# Side-chain changes in a minibinder for the DH domain of Rho guanine nucleotide exchange factor 11

A methionine, with its flexible, sulfur-containing side chain, stands out among the charged and aliphatic residues of this largely helical site. It belongs to the target, the DH domain of human Rho guanine nucleotide exchange factor 11.

Target sequence: DRQEVINELFVTEASHLRTLRVLDLIFYQRMKKENLMPREELARLFPNLPELIEIHNSWCEAMKKLREEGPIIKEISDLMLARFDGPAREELQQVAAQFCSYQSIALELIKTKQRKESRFQLFMQEAESHPQCRRLQLRDLIISEMQRLTKYPLLLESIIKHTEGGTSEHEKLCRARDQCREILKYVNEA

Starting minibinder, 66 residues: QSFPEMAVEETKAFLQEFAKKQKGTFDAQGFKNIEEFRKRAEEKDEAQIKSKGKDRFMAVLTDDIQ

Backbone model:
């Protein structure tokens, strides 16, 4: 039902934020502290990660505030437009495009360093075994942003399916879904 | 017919386009691992909710990585 899909959106957004925090705390900050590689290579692995985390964190905070208003969320479209429309859309697509555009370079760099550098290999063995990674590798964490972006239109479609047509709520949700598709196009072309 | 089915097909088209562009860096194993990660988080959160009275969203949102 509609509330179950909304709950799924909220839980999975929080879960995605947690994934980005694992990427940040277990990998980025530790690699930086341990001087595993030159600064420009770190920037290829983790471009603008703090900005990306803040986008998802701020949306999770808005979700938290909406949940605090009551157990049933009757209208969610304004929450969606606040993330995917207007200046927030511009911010998301720029930040996500920058992060995702380095994905191929980052994955190839990880592969090369893991094959050729024993210090990096030992770091990765320890870091990826950390319980908070829950068996995910660095490569899985890096691709998670693109994967999350592709889920937003699907989640919106499910909410729209359970929303009465001809209402303002329905129209706004359709707009938000269309904005998500435009964001994906932008990120894919960057 | 209709509106929901058309929107799903458009979303699938976008996913196929991303898969083509990301060839060599995006694979089924990476995708499966992310889904497994989310599944484990949901299972942990469900147990935490039952034992501590928190809902799933708040349990995940407040879980510290330390």
């Amino acid at each position: 039902d509609r509330q179950e899909v909304i709950n799924e959106l909220f839980v999975t957004e929080a879960s995605h934020l947690r994934t980005l925090r694992v990427l940040d705390l277990i990998f980025y900050q530790r690699m930086k502290k341990e001087n595993l590689m030159p600064r420009e290579e770190l920037a290829r692995l983790f471009p603008n990660l703090p900005e990306l985390i803040e986008i998802h964190n701020s949306w999770c905070e808005a979700m938290k505030k909406l949940r605090e208003e009551g157990p049933i969320i009757k209208e969610i479209s304004d929450l969606m437009l606040a993330r995917f429309d207007g200046p927030a859309r511009e911010e998301l697509q720029q930040v996500a495009a920058q992060f995702c555009s380095y994905q191929s370079i980052a994955l190839e760099l990880i592969k090369t360093k893991q094959r050729k550098e024993s210090r990096f290999q030992l770091f990765m063995q320890e870091a990826e075994s950390h319980p908070q990674c829950r068996r995910l590798q660095l490569r899985d964490l890096i691709i998670s942003e693109m994967q999350r972006l592709t889920k937003y239109p699907l989640l919106l479609e499910s909410i729209i399916k359970h929303t009465e047509g001809g209402t303002s709520e329905h129209e706004k949700l359709c707009r938000a879904r269309d904005q998500c598709r435009e964001i994906l196009k932008y990120v894919n072309e960057a | 017919q209709s509106f929901p089915e058309m929107a799903v097909e458009e979303t699938k088209a976008f996913l196929q386009e991303f898969a083509k562009k990301q060839k060599g860096t995006f694979d089924a194993q990476g995708f499966k691992n992310i889904e497994e990660f989310r599944k484990r988080a949901e299972e942990k959160d469900e147990a935490q909710i039952k034992s501590k009275g928190k809902d799933r969203f708040m349990a995940v949102l407040t879980d510290d990585i330390q």

All structures here are computer models, and every effect on binding is predicted from them rather than measured. Each candidate mutates the template, meaning the best binder so far.

## Q29->F

What happens when phenylalanine replaces a glutamine in the binder's first helix?

Result: A large predicted gain. The starting design has no reliable placement on the target, whereas F29 rests against target Q103, L107, R139 and I143. The ring probably suits the leucine, the isoleucine and the hydrocarbon stems of their polar neighbours. This candidate becomes the template.

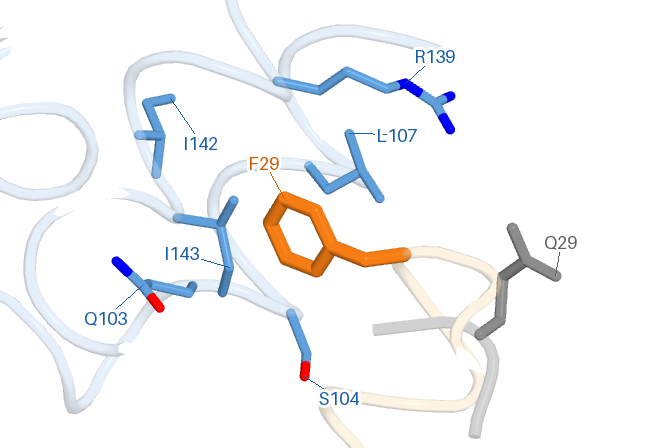
Q29->F, with the old binder overlaid on the new pose, the old side chain gray, the new one orange, and target residues including L107, R139 and I143 blue. Only one of the repeated predictions is pictured each time, with dashes for its possible hydrogen bonds; the text goes by what most predictions agree on, which may be fewer bonds.

## I65->L

Does it matter whether binder loop position 65 holds isoleucine or leucine?

Result: The swap is predicted to be neutral. Both isomers touch target R18, R21, V22, L25 and Q132, suggesting that this patch accepts either branching pattern. The template keeps I65.

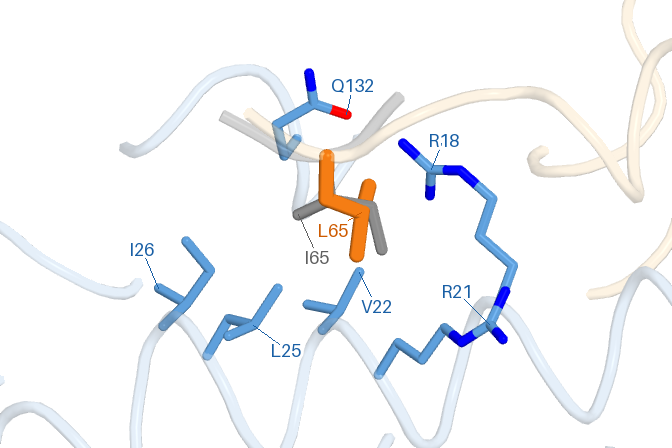
I65->L beside target R18, R21, V22, L25 and Q132.

## F18->L, Q22->F, R38->L and K44->H

How does the binder fare with two mutations in each of its first two helices?

Result: The set is predicted to be strongly deleterious and is dropped. Binder L18 loses the ring's contacts with target M146 and T150, while F22 gives up a hydrogen bond to target N188. Binder L38 loses hydrogen bonds to target Q147 and T150, and H44 those to target D140 and Q147. The cost cannot be assigned to any one mutation.

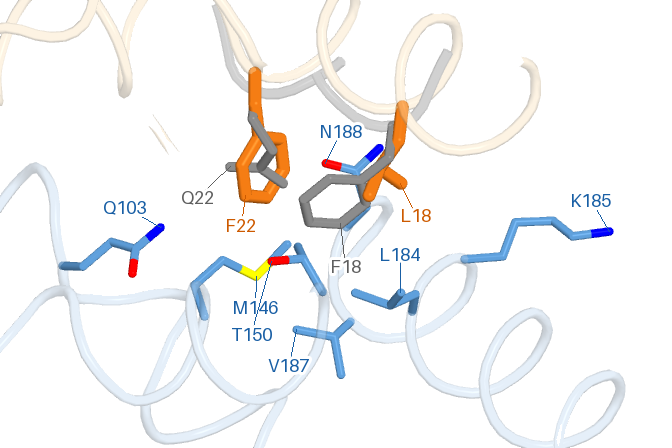
F18->L and Q22->F near target M146, T150, L184 and N188.

## M58->E

What does a negative charge do in place of this third-helix methionine?

Result: A slight predicted loss, so the template stands. Methionine lies against target K64, whereas glutamate only grazes target K64 and R67. Nearby opposite charges apparently do not make up for the lost packing.

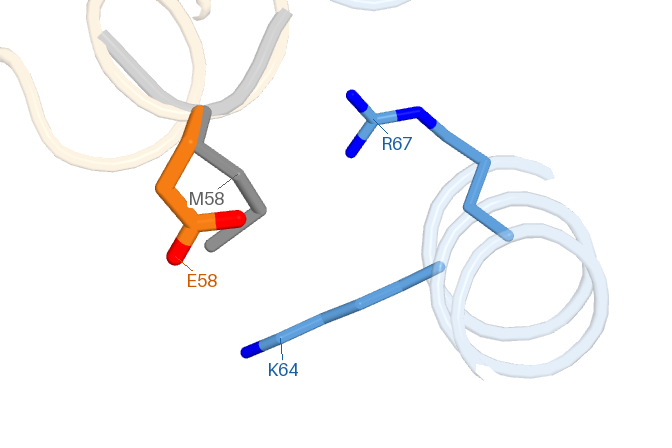
M58->E with target K64 and R67.

## V8->S

How does serine compare with valine in the binder's opening loop?

Result: No change is predicted. Valine's packing against target E157 gives way to backbone and side-chain hydrogen bonds with the same residue, which may be an even trade. The candidate is not adopted.

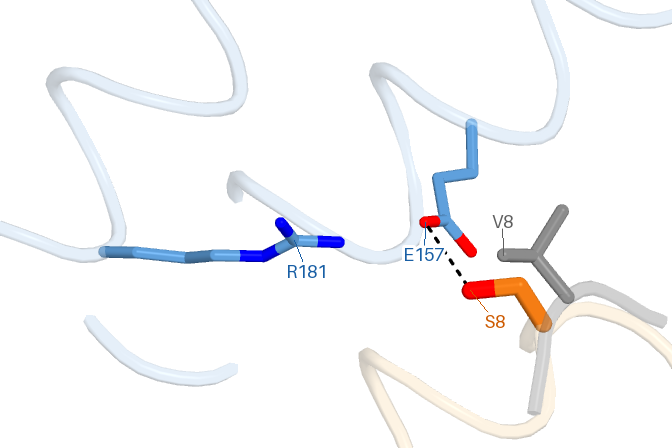
V8->S near target E157 and R181.

## E5->L, E10->W, E42->Y and I49->V

What follows from replacing three glutamates and shortening an isoleucine?

Result: A large loss is predicted, and the template is unchanged. Binder W10 lies against target R181 and L184, but the other three new residues make no lasting target contact. Binder E42's salt bridge to target K151 disappears, as does I49's packing on target V11 and S15. The whole binder also shifts, obscuring individual effects.

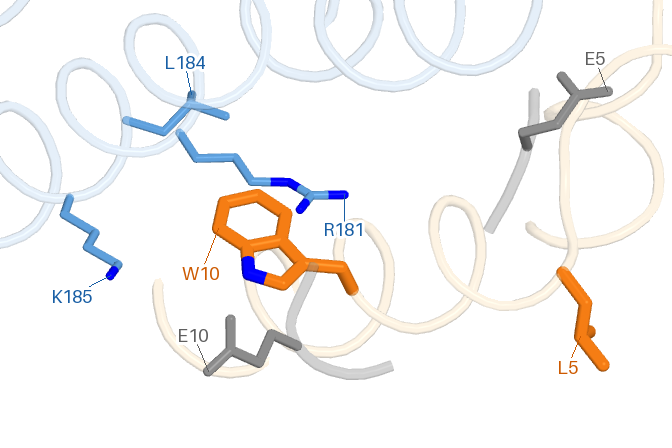
E10->W and E5->L, with the old binder overlaid on the new pose, and target R181, L184 and K185.

## K21->N

Does a shorter, uncharged side chain at this first-helix position make a difference?

Result: The prediction is neutral. Asparagine touches target N188 as lysine does, so this contact seems not to need the charge. Binder K21 stays.

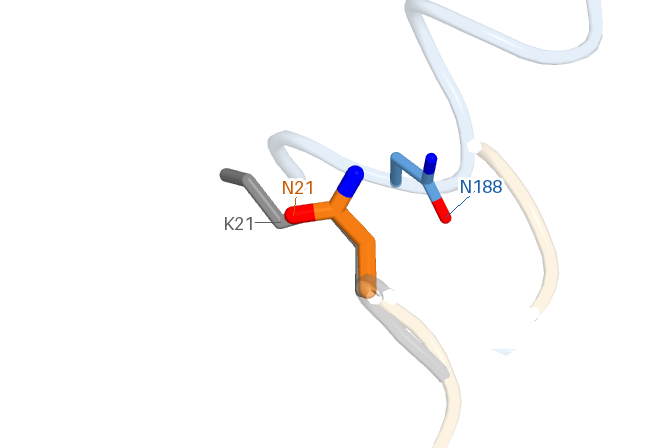
K21->N beside target N188.

## V8->S, A41->G, K44->V and M58->E

What if two earlier mutations are combined with two smaller residues in the second helix?

Result: Together they are predicted to be slightly beneficial, and all four enter the template. Binder S8 again hydrogen-bonds to target E157, while G41 and E58 only brush the target. Binder V44 keeps lysine's contact with target L136 but loses its hydrogen bonds to target D140 and Q147. Elsewhere, binder E10 gains a salt bridge to target R181.

Neither V8->S nor M58->E helps alone, which points to the second-helix changes or to the combination. The contacts do not settle which.

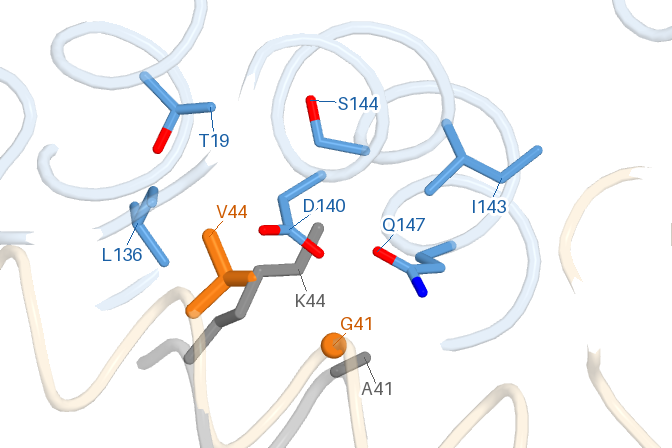
K44->V and A41->G near target L136, D140 and Q147.

## P4->Y

What is the effect of tyrosine in place of proline in the opening loop?

Result: This mutation is predicted to be beneficial and joins the template. Proline has no consistent partner, whereas tyrosine reaches target L154. Neighbouring binder F3 also gains contacts with target V5 and S158. Covering the leucine with a ring may help, as may freeing the backbone from proline's constraint.

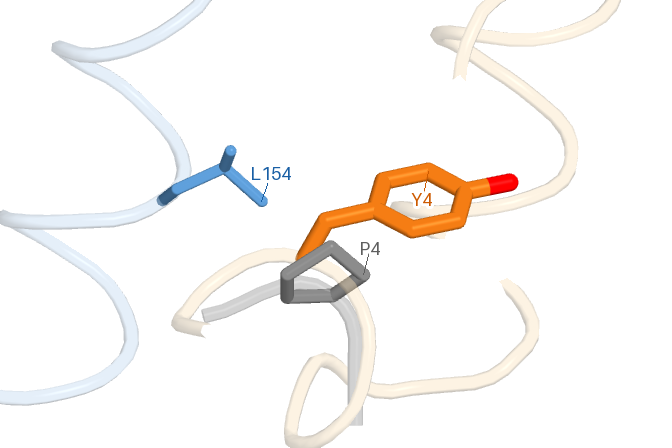
P4->Y beside target L154.

## Q48->L

How does leucine fare in place of this second-helix glutamine?

Result: Neither gain nor loss is predicted, and Q48 stays. Glutamine hydrogen-bonds to target R18 and T19, while leucine lies against target T19, R134 and L136. The new nonpolar contact may offset the missing bonds.

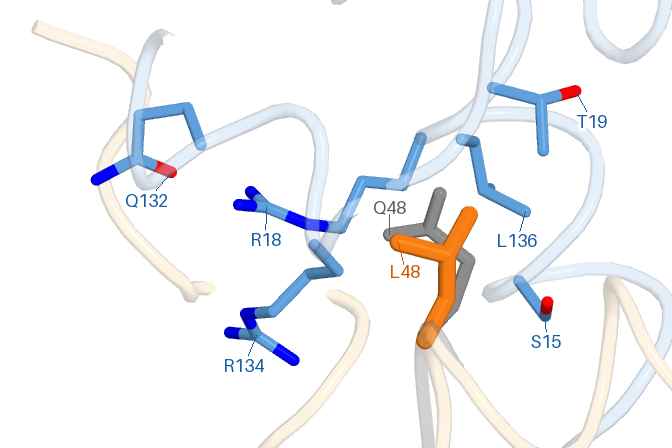
Q48->L among target R18, T19, R134 and L136.

## D63->W

What happens when an aspartate in the binder's tail becomes tryptophan?

Result: The mutation is predicted to be neutral. Aspartate's salt bridges to target R18 and R134 give way to packing against R134 alone. Binder D64 gains a salt bridge to target R21, possibly compensating. The template retains D63.

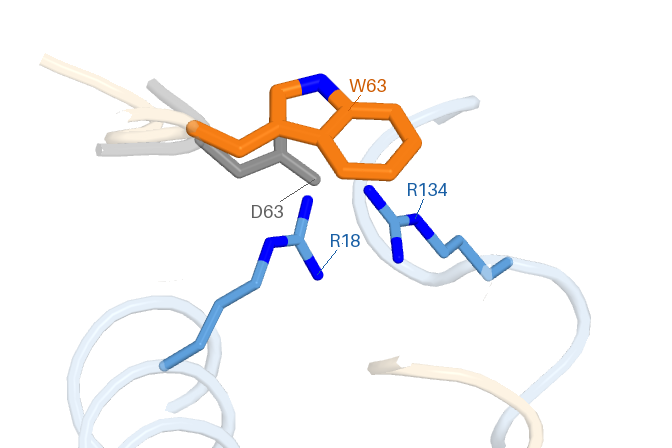
D63->W with target R18 and R134.

## K20->E, R38->L, R56->S and V60->T

What comes of replacing three basic residues and turning a valine into threonine?

Result: The predicted effect is neutral, and none is kept. Binder position 20 remains without a regular partner, S56 still touches target V11, and T60 still touches target A14 and S15. Binder L38 trades hydrogen bonds with target Q147 and T150 for packing on target L154, perhaps an even exchange.

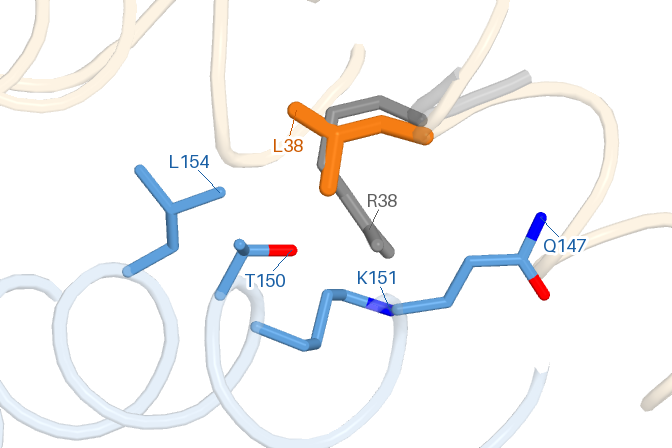
R38->L near target Q147, T150, K151 and L154.

## A47->V

Does extra bulk at this second-helix alanine change anything?

Result: Predicted binding is about the same, so alanine stays. Valine preserves the backbone hydrogen bond to target R134 and the contact with target L136. It adds packing against R134, apparently too little to matter.

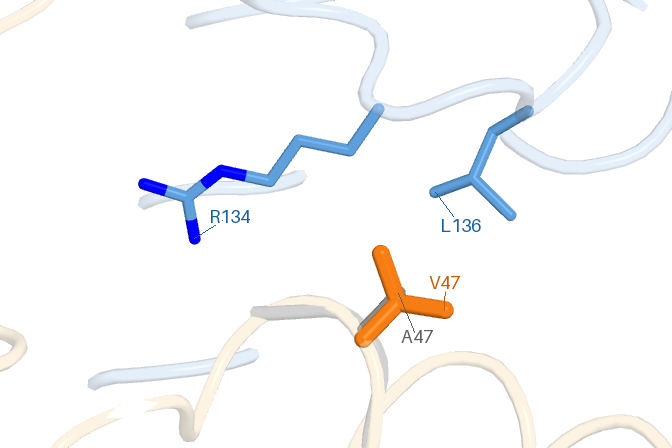
A47->V beside target R134 and L136.

## R56->F

How does an aromatic ring compare with arginine in the third helix?

Result: The exchange is predicted to be neutral and is not retained. Arginine touches target V11, whereas phenylalanine meets target A14, S15 and R18. Losses elsewhere, including binder A47's backbone hydrogen bond to target R134, may cancel any advantage.

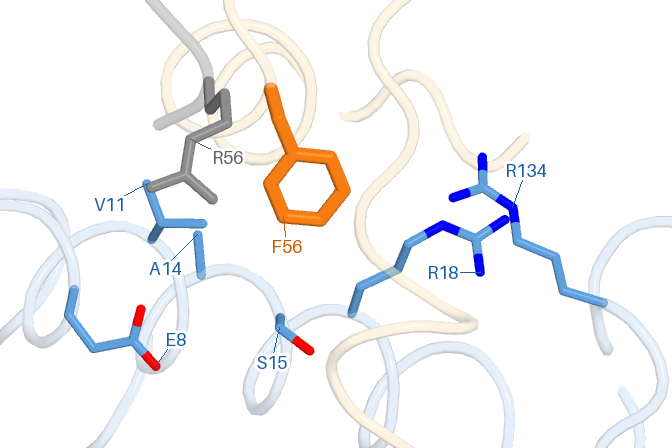
R56->F near target V11, A14, S15 and R18.

## L61->Y

What does tyrosine do in place of this third-helix leucine?

Result: It brings no predicted change, and L61 stays. Tyrosine keeps the contacts with target C60 and K64, exchanges target A14 for L17, and hydrogen-bonds to target N57 and E61. Such bonds may only repay the cost of taking polar groups out of water.

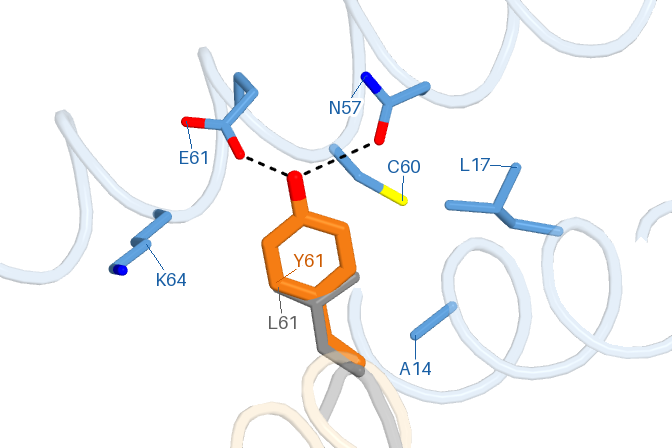
L61->Y among target L17, N57, C60, E61 and K64.

## F3->R, S8->D, T11->S and Q22->M

How do these mutations in the opening loop and first helix act together?

Result: As a group they are predicted to be neutral, leaving the template as it is. Binder R3 loses the ring's contacts with target K151, L155 and S158 but forms a salt bridge to target E8. Binder D8 puts a like charge near target E157, and S11 preserves threonine's hydrogen bonds. Binder M22 touches target N188 without hydrogen-bonding to it. Opposing effects may be hidden in the total.

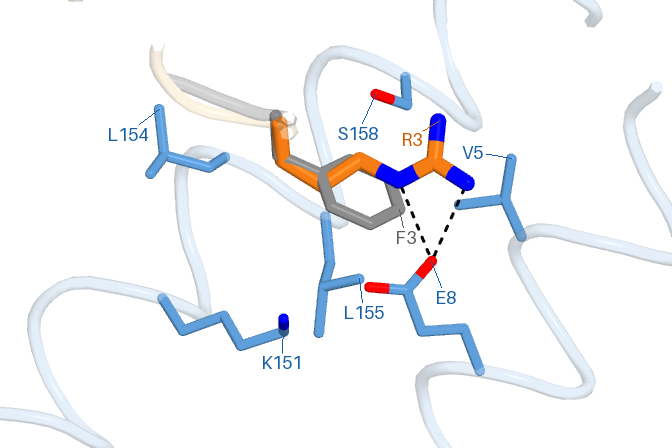
F3->R near target V5, E8, K151, L155 and S158.

## F18->V

What happens when this first-helix phenylalanine shrinks to valine?

Result: The outcome is predicted to be neutral, and F18 stays. The ring's packing against target M146, T150, L184 and N188 is lost, and valine makes only a backbone hydrogen bond to N188. The contacts do not explain why this costs so little.

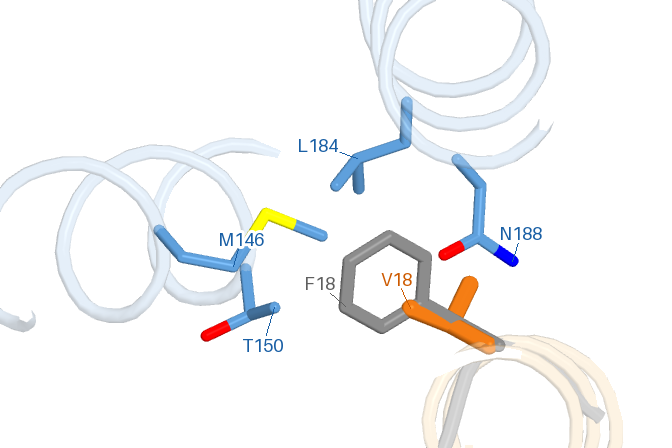
F18->V with target M146, T150, L184 and N188.

## L15->S

How does the binder respond to serine in place of a first-helix leucine?

Result: The mutation is predicted to be deleterious. Leucine lies against target T150 and L154, while serine makes no sustained contact. Binder F37 also loses its packing on target T150, so the leucine probably both covers this patch and supports the second helix. The template keeps L15.

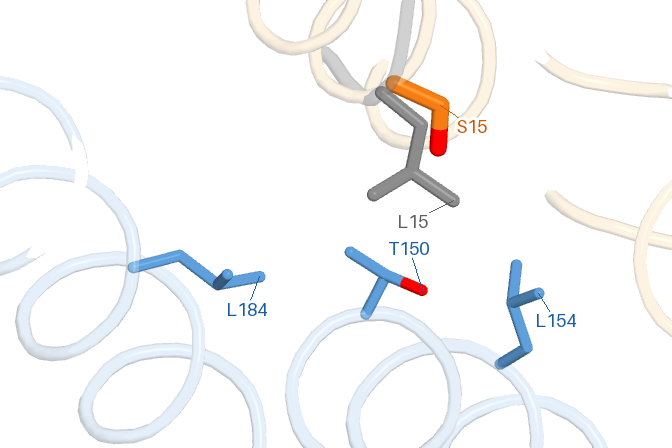
L15->S near target T150, L154 and L184.

## D45->E

Does lengthening this second-helix acid by one carbon matter?

Result: A neutral effect is predicted, and D45 stays. Aspartate touches target T12 and hydrogen-bonds to target S15. Glutamate reaches salt bridges with target R148 and K151 but also approaches target E8, where repulsion may offset them.

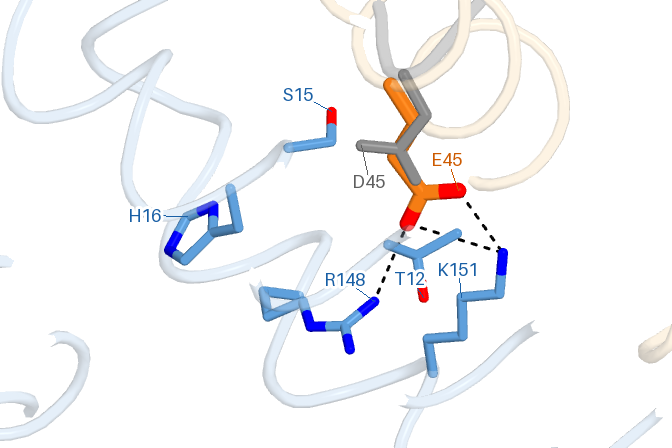
D45->E among target T12, S15, R148 and K151.

## The resulting design

The best design overall is the template produced by P4->Y, which also carries V8->S, Q29->F, A41->G, K44->V and M58->E. It represents a large predicted gain over the start.

Final sequence: QSFYEMASEETKAFLQEFAKKQKGTFDAFGFKNIEEFRKRGEEVDEAQIKSKGKDRFEAVLTDDIQ

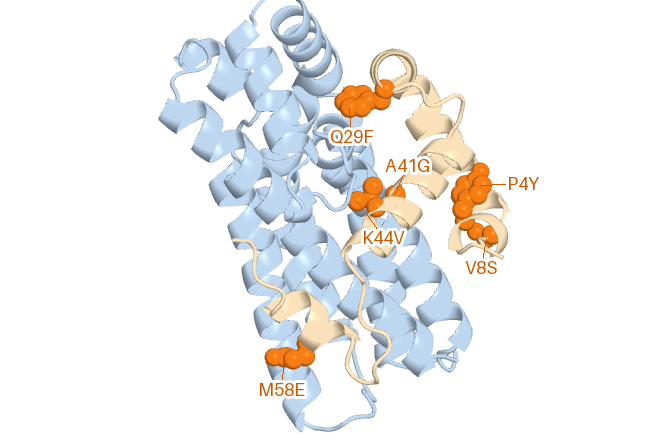
The whole final complex, with the target pale blue, the binder pale orange and the side chains that differ from the start as orange spheres.

## What does this target want from a binder?

The predictions most clearly favor nonpolar cover on two patches. One, around target L107 and I143, takes phenylalanine at binder position 29. The other, around target T150 and L154, takes leucine at binder position 15 and tyrosine at position 4. Single mutations support all three choices.

Other binder rings extend the modelled interface: F14 near target L184, F37 against target I143 and M146, and F57 against target F10, V11 and M63. None is mutated, so their importance is inferred from contacts alone, and the neutral F18->V shows that extensive contact need not mean a residue is essential.

The predictions are permissive elsewhere on the binder, accepting isoleucine or leucine at 65, leucine or tyrosine at 61, glutamine or leucine at 48, and either acid at 45. Extra hydrogen bonds or salt bridges at these positions bring no predicted gain.

They disfavor the polar alternatives glutamine at 29 and serine at 15 and, mildly, glutamate at 58 on its own. They also weigh heavily against two combinations that replace several charged or polar side chains with more hydrophobic ones, at binder positions 18, 22, 38 and 44 and at 5, 10, 42 and 49. Both give up packing and polar contacts together, though no single member can be blamed.